Mutating a minibinder against a BD-FAE-like domain-containing protein

The target is a BD-FAE-like domain-containing protein from Pseudomonadota, possibly just one domain of it.

Target sequence: MTSRTSHVRARRWRAPAWAASLVALTGCTPAGLLNGLDRLTPGGDGAARVVRGAAYGADERQRLDVWAPTARRYKGEKLPVVLFFYGGGWDSGSRGDYGFAGAAYAGQGFVAVVPDYRLVPTVRFPAFLEDGALAVRWARDHAARYGGDPERITLAGHSAGGYIAGMLALDRHWLAGAGVDHRTIKAAALLAAPLDFAPFTDHRSRNAFGQWTAVADTQPISFARADAPPLFLAHGTADRVVYPRNSQRLAARLQSLGAPVSLRLYPGANHTDLVVSLARPFRGKTPALAESAAFLRSASSPPTSGRSE

Starting binder: SEREKFERTLRRYMKELDRLLKDFSEYERKQFKMLFEFVNPQNLRYLNTLMRLVRKLVRVMKRRRRQ

Folding the sequences together gives this model.
Amino acid sequence: MTSRTSHVRARRWRAPAWAASLVALTGCTPAGLLNGLDRLTPGGDGAARVVRGAAYGADERQRLDVWAPTARRYKGEKLPVVLFFYGGGWDSGSRGDYGFAGAAYAGQGFVAVVPDYRLVPTVRFPAFLEDGALAVRWARDHAARYGGDPERITLAGHSAGGYIAGMLALDRHWLAGAGVDHRTIKAAALLAAPLDFAPFTDHRSRNAFGQWTAVADTQPISFARADAPPLFLAHGTADRVVYPRNSQRLAARLQSLGAPVSLRLYPGANHTDLVVSLARPFRGKTPALAESAAFLRSASSPPTSGRSE
Amino acid sequence: SEREKFERTLRRYMKELDRLLKDFSEYERKQFKMLFEFVNPQNLRYLNTLMRLVRKLVRVMKRRRRQ
């Protein structure tokens, strides 16, 4: 009971959106501190935030940032696009706190879109999936303005954000509801994602999904299909928050259907190590950034590029 | 041993952090200390680098709180 009371009140966004953005530069949330350390690390990723808080819908949380590479070798190129969905149990997180992830993928040669999405308890499933789909529509319609190739849109996410990316890639319903053809998504990278996690045994998943009676509808593994876009699934073997079985089971299901999938298990890595590895001070902790970026780039390339090699 | 040197250095840094963050909330202090859980205990060089970055971050935060 006390945990329900505390997490029901965990996010009270009564402050204006600009106030939340200011905290992101020096914020004391774990992600905010990682972002602060990343921004203070010498050298940088060769990336800049080129859009701050663009609206992709009417709600205050339906805003996104865009990060793009600054290195001259990318000038004039049409780059693959990645939408990065952050984690936080569907009840926390902000695009400002995850600037380090946007910068990381932009430094890998992507136009990186980092959306906010509406949070529990203000909303519940499926609102954050509807938001994710609208963010994909925004990227399809606008990423070219910032050097992105609308024919090379990909998804990435960690934990709860990996869930969002997984559902958008696997269940055609959400993109169709936003007027987006499901084939718009060329690949997805799911980092430590909950993909097969019913029944709900923790307060965050109960709060996000517990009202939904058809439980299978909430689970990404229910929507595995032979014509799924290529998926990169990565997990730490020491993850006790989202067990590695989530990635292993989805990989096995996709393999049995003949769908393209890559599974990477990182020995000894825990739940947070995969997203921590996106921040420059900790980038050596796992190869999650380099491997997911390489996968997304190859899988989104035109068919004559030899992407199967 | 290197493990022993790592642990001694970490204890020294935690005491320094307590001093640096004396005017910060208990939650904030806990969050800063959690950053050090990400360092491989066999990698003293990364521990030292992390502490340098944390000192810089704390200075930035203190300046902004005065404004």

All structures here are computer models, and the binding effects are predicted from them rather than measured.

1. With F38M, the binder is expected to bind far less tightly. Its Phe38, in helix 2, rests against target Val276 and Phe282, whereas the methionine version finds no reliable binding position. This starting arrangement may depend on the rigid ring. Phe38 stays.

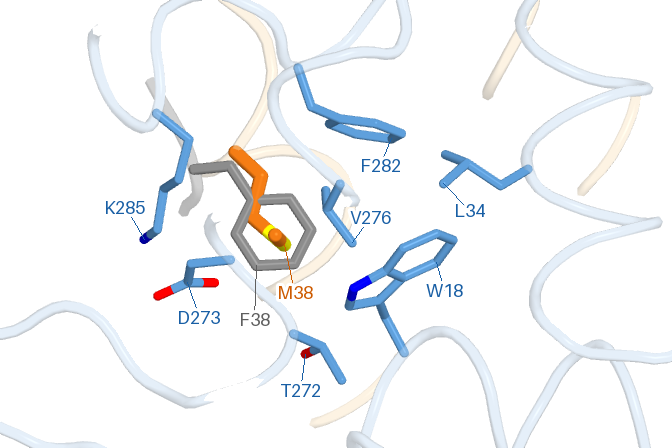
F38M near target Val276 and Phe282, with the old side chain gray, the new one orange and target residues blue. Here and below, any dashes link polar atoms that lie close in one sampled model; some don't hold up in repeat predictions, and the text doesn't count them.

2. Against the working design, M34K likely wins on binding. Neither methionine nor lysine at this helix 2 position touches the target consistently, so the contacts don't explain the gain. Lys34 is carried forward.

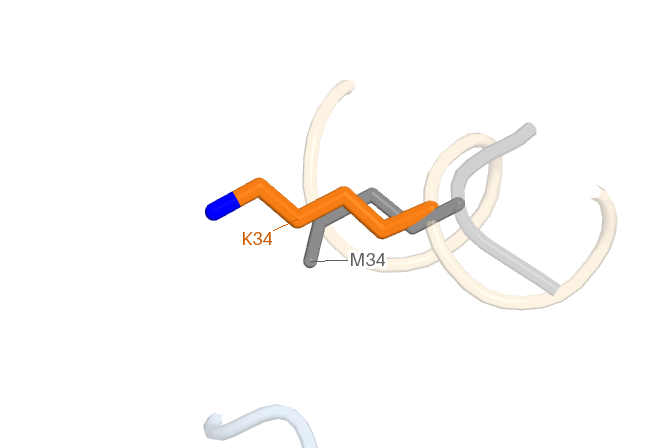
M34K, with no target residue close enough to draw.

3. Within the binder, the T49I change sharply decreases predicted affinity. Thr49, in helix 3, has no stable contact to lose, yet with the more hydrophobic isoleucine the complex can't be modelled convincingly. The cause is unclear, and Thr49 stays.

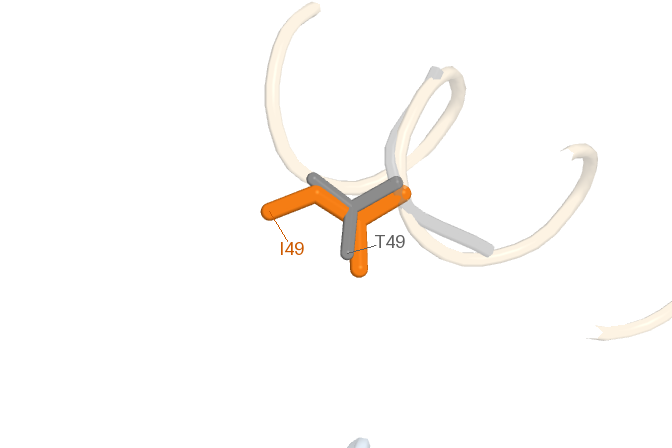
T49I overlaid on the earlier pose, with no target residue in drawing range.

4. Carrying F32Y and R63E, the binder is predicted to attach much less firmly. Its Phe32 lies against target Leu33, while its Arg63 makes no lasting contact. The pair adds a hydroxyl at a greasy contact and reverses a charge in helix 3, and no dependable pose results. Either could be responsible, and both are dropped.

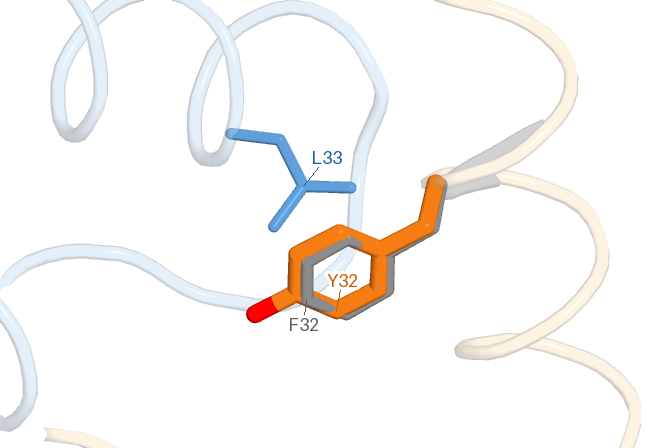
F32Y overlaid on the earlier pose, beside target Leu33.

5. Introduced into this binder, L53F is a large predicted setback for binding. Leu53 sits in helix 3 against target Leu40, and the phenylalanine version has no well-defined placement. Both side chains are hydrophobic, so the ring's size or shape is the likelier problem. Leu53 stays.

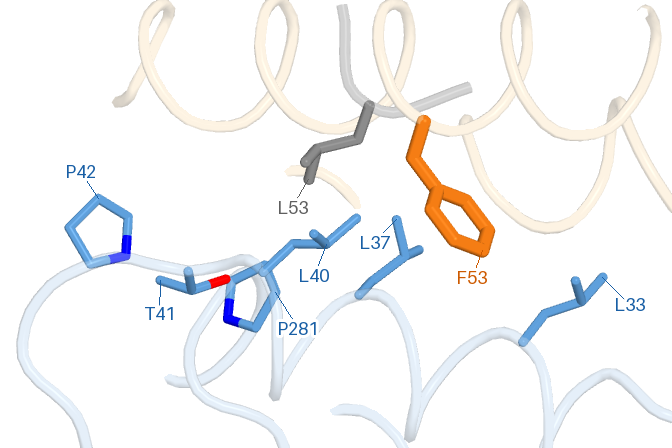
L53F among target Leu37, Leu40 and Pro281.

6. The computed effect of F32W on binding is strongly negative. The binder's Phe32 touches target Leu33, but with tryptophan the model can't settle on a complex. Tyrosine and tryptophan both add bulk and a polar group, which this spot may not accept, though only tryptophan is tested alone. Phe32 stays.

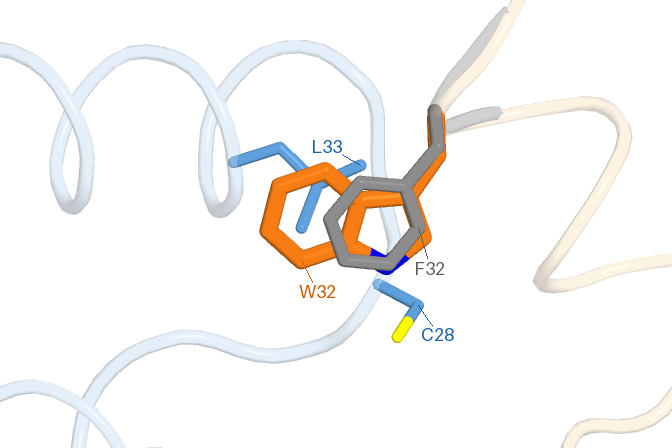
F32W overlaid on the earlier pose, near target Cys28 and Leu33.

7. With K56V and L57M, the binder is expected to bind much less tightly. In helix 3, Lys56 leans on target Leu40, and Leu57 nestles among target Leu33, Gly36, Leu37 and Leu40. The double mutant has no trustworthy pose. Valine may be too short, or methionine a poorer fit, but the two effects can't be separated. Neither is kept.

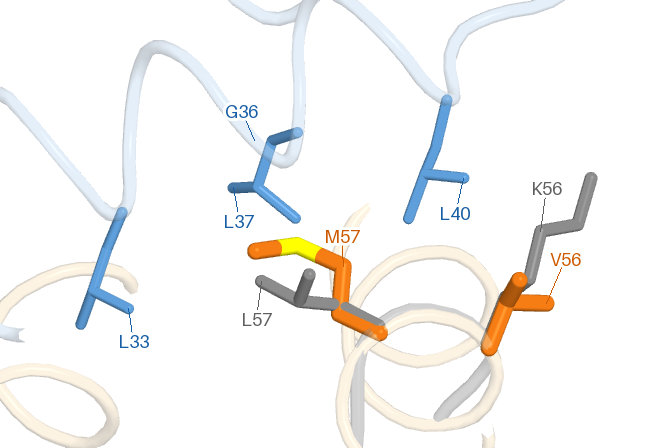
L57M and K56V overlaid on the earlier pose, with target Leu33, Gly36, Leu37 and Leu40.

8. Against the working design, K56Y likely loses on binding by a wide margin. Lysine's flexible carbon chain can lie along target Leu40, while the tyrosine version can't be placed with any certainty. Perhaps the position needs that flexibility or the positive charge, both of which valine also lacks. Lys56 stays.

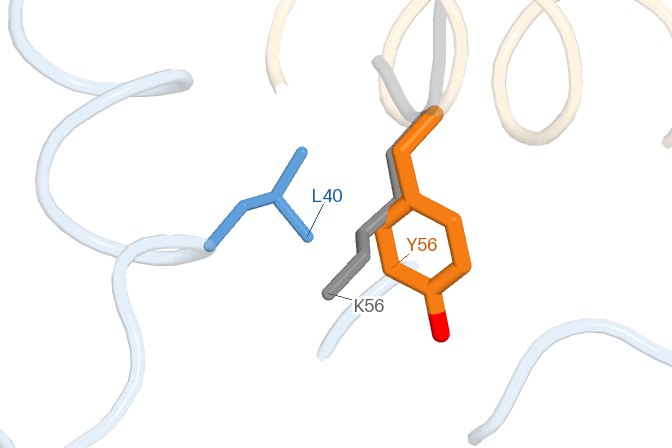
K56Y overlaid on the earlier pose, next to target Leu40.

9. Within the binder, the Q31N change increases predicted affinity. Gln31, in helix 2, touches target Pro30. Asparagine keeps that contact and adds a hydrogen bond to the backbone of target Cys28. Being one carbon shorter, it plausibly positions its amide better in this pose. Asn31 joins the working design.

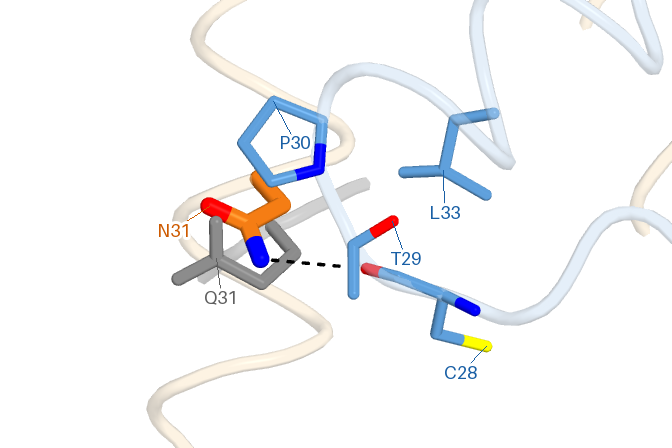
Q31N beside target Cys28, Thr29, Pro30 and Leu33.

10. Carrying L57D, the binder is predicted to attach far less firmly. Leu57 covers target Leu33, Gly36, Leu37 and Leu40, and with aspartate no credible complex emerges. Burying a carboxylate among leucines would strip it of water without offering a partner, which probably explains the loss. Leu57 stays.

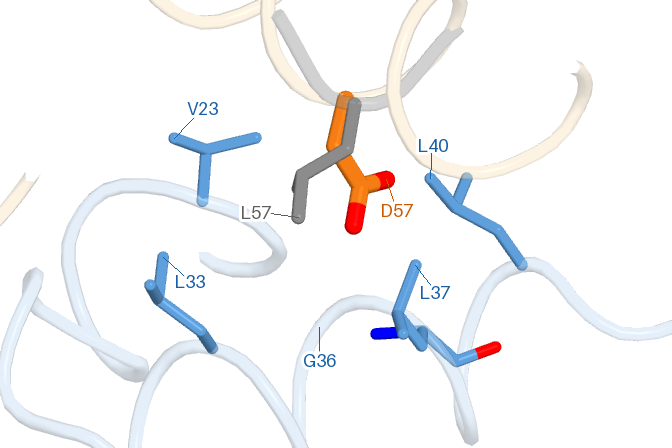
L57D overlaid on the earlier pose, among target Leu33, Gly36, Leu37 and Leu40.

11. Introduced together, F38M and Y46E are a large predicted improvement for binding. Beforehand, the binder's Phe38 touches target Val276, Phe282 and Lys285, while its Tyr46, in helix 3, lies against target Pro281 and Phe282 and hydrogen-bonds to the Pro281 backbone. Now the pose shifts. Met38 reaches target Pro30, Ala31, Leu34, Thr272 and Val276, with a backbone hydrogen bond to Thr272, and Glu46 packs against target Lys285 and forms a salt bridge with it. The binder's Asn31, Lys34 and Leu35 gain packing against target Cys28, Pro30 and Leu34, respectively, while its Met61 leaves target Cys28 and Leu33. F38M alone fares badly in the starting design, so methionine may need the new pose, but neither mutation can take sole credit. Both are carried forward.

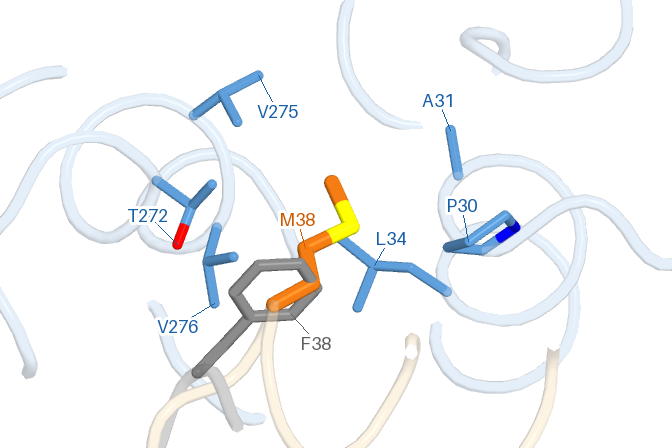
F38M with the old binder overlaid on the new pose, near target Pro30, Leu34, Thr272 and Val276.

12. The computed effect of N31Q on binding is roughly neutral. Glutamine still touches target Cys28 but gives up asparagine's hydrogen bond and its contact with target Pro30. The binder's Tyr27 now bonds to the Cys28 backbone instead, which may compensate. Asparagine's earlier advantage doesn't show in this background, but the tie leaves Asn31 in place.

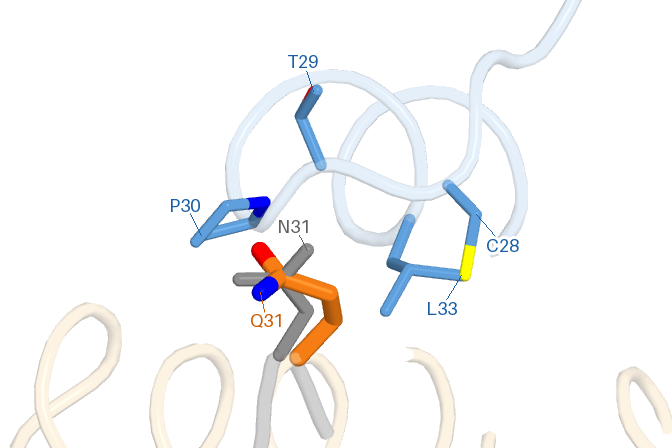
N31Q near target Cys28, Thr29, Pro30 and Leu33.

13. With K34I and M38L, the binder is expected to bind about as tightly. Its Ile34 touches target Pro30 as lysine does. Leu38 keeps methionine's contacts, including the backbone hydrogen bond, except for target Ala31, and the binder's Val39 loses touch with target Val276. In this pose, either aliphatic side chain seems adequate at 38. The working design is unchanged.

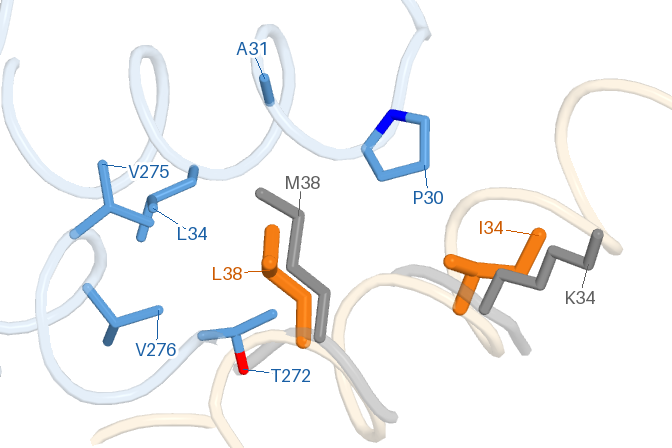
M38L and K34I with target Pro30, Ala31, Leu34, Thr272 and Val276.

14. Against the working design, N31V with T49I likely ties on binding. Val31 can't make asparagine's hydrogen bond, but it packs against target Cys28, Thr29, Pro30 and Leu33, and the binder's Tyr27 again bonds to the Cys28 backbone. Residue 49 now touches target Phe282, whether threonine or isoleucine. The shifted pose may be why T49I is tolerated this time, though N31V could be masking a cost. Neither is kept.

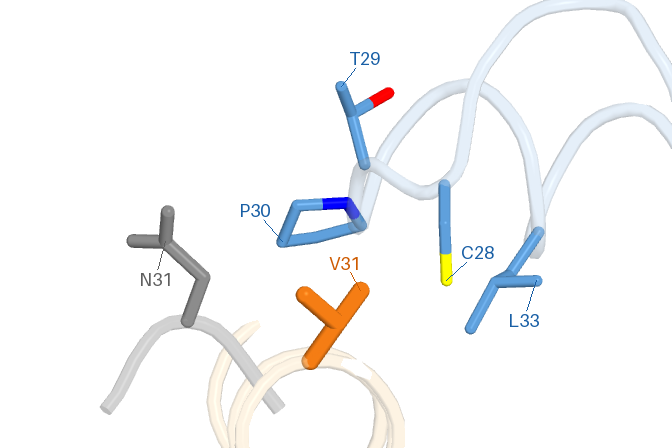
N31V against target Cys28, Thr29, Pro30 and Leu33.

15. Within the binder, the E46A change greatly decreases predicted affinity. Alanine loses both the salt bridge and the packing with target Lys285, and makes no consistent contact of its own. The pose moves again: the binder's Met38 gains target Phe282 and a backbone hydrogen bond to Lys285, but it and Lys34 lose target Pro30, and Asn31 stops packing against target Cys28. This suggests that Glu46 anchors the whole arrangement, and it stays.

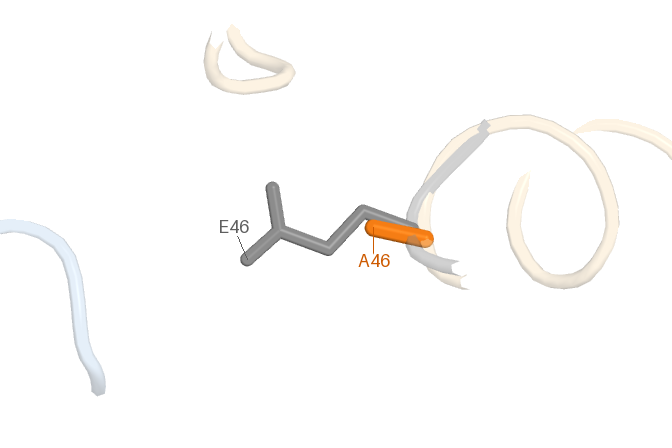
E46A with the old binder overlaid on the new pose and no target residue near enough to draw.

16. Carrying V60R, the binder is predicted to attach with about equal firmness. Val60, in helix 3, only grazes target Ala19, Val23 and Leu40. Arginine rests against Leu40 without gaining a charged partner, so this looks like a tolerant edge position. Val60 stays.

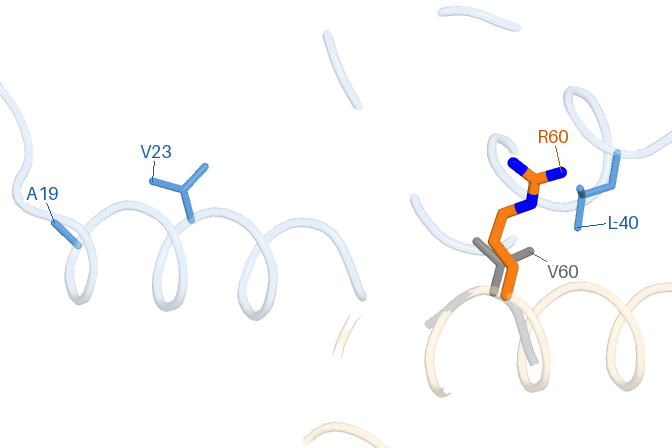
V60R near target Ala19, Val23 and Leu40.

The best design overall is candidate 11, which combines Q31N, M34K, F38M and Y46E. Its interface is modelled with confidence, and it is predicted to bind far better than the starting binder.

Final binder: SEREKFERTLRRYMKELDRLLKDFSEYERKNFKKLFEMVNPQNLRELNTLMRLVRKLVRVMKRRRRQ

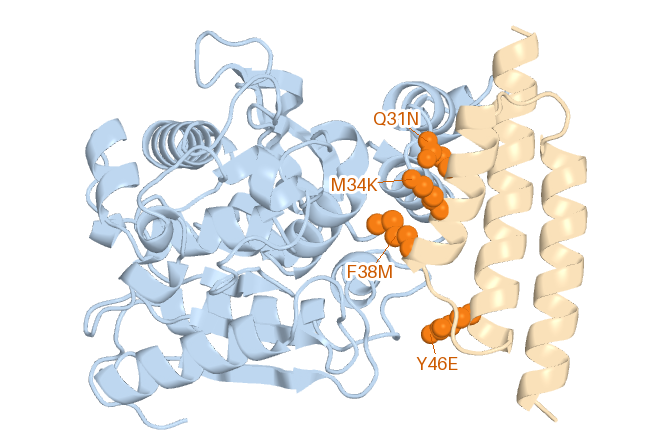
The whole final complex, with the target pale blue, the binder pale orange and side chains that differ from the start as orange spheres.

For this target, the predictions favor a closely fitted hydrophobic face with a charged anchor. The binder's Phe32, Leu35, Leu53 and Leu57 cover the target's Leu33, Leu34, Leu37 and Leu40, with Lys56 alongside Leu40. Binder Val39, Thr49 and Leu50 meet target Phe282. The favored pose also has glutamate at binder position 46, paired with target Lys285, and methionine or leucine at 38, reaching between target Pro30 and Val276.

Binder positions 31, 34 and 60 appear more forgiving in that pose. At 31, asparagine can bond to the target's Cys28 backbone, but glutamine is predicted to do about as well there.

The predictions argue against tryptophan at binder position 32, phenylalanine at 53, tyrosine at 56, aspartate at 57 and alanine at 46. All but the last are tested only before the pose shifts, and that matters: F38M and T49I each fare very differently once the surrounding design changes.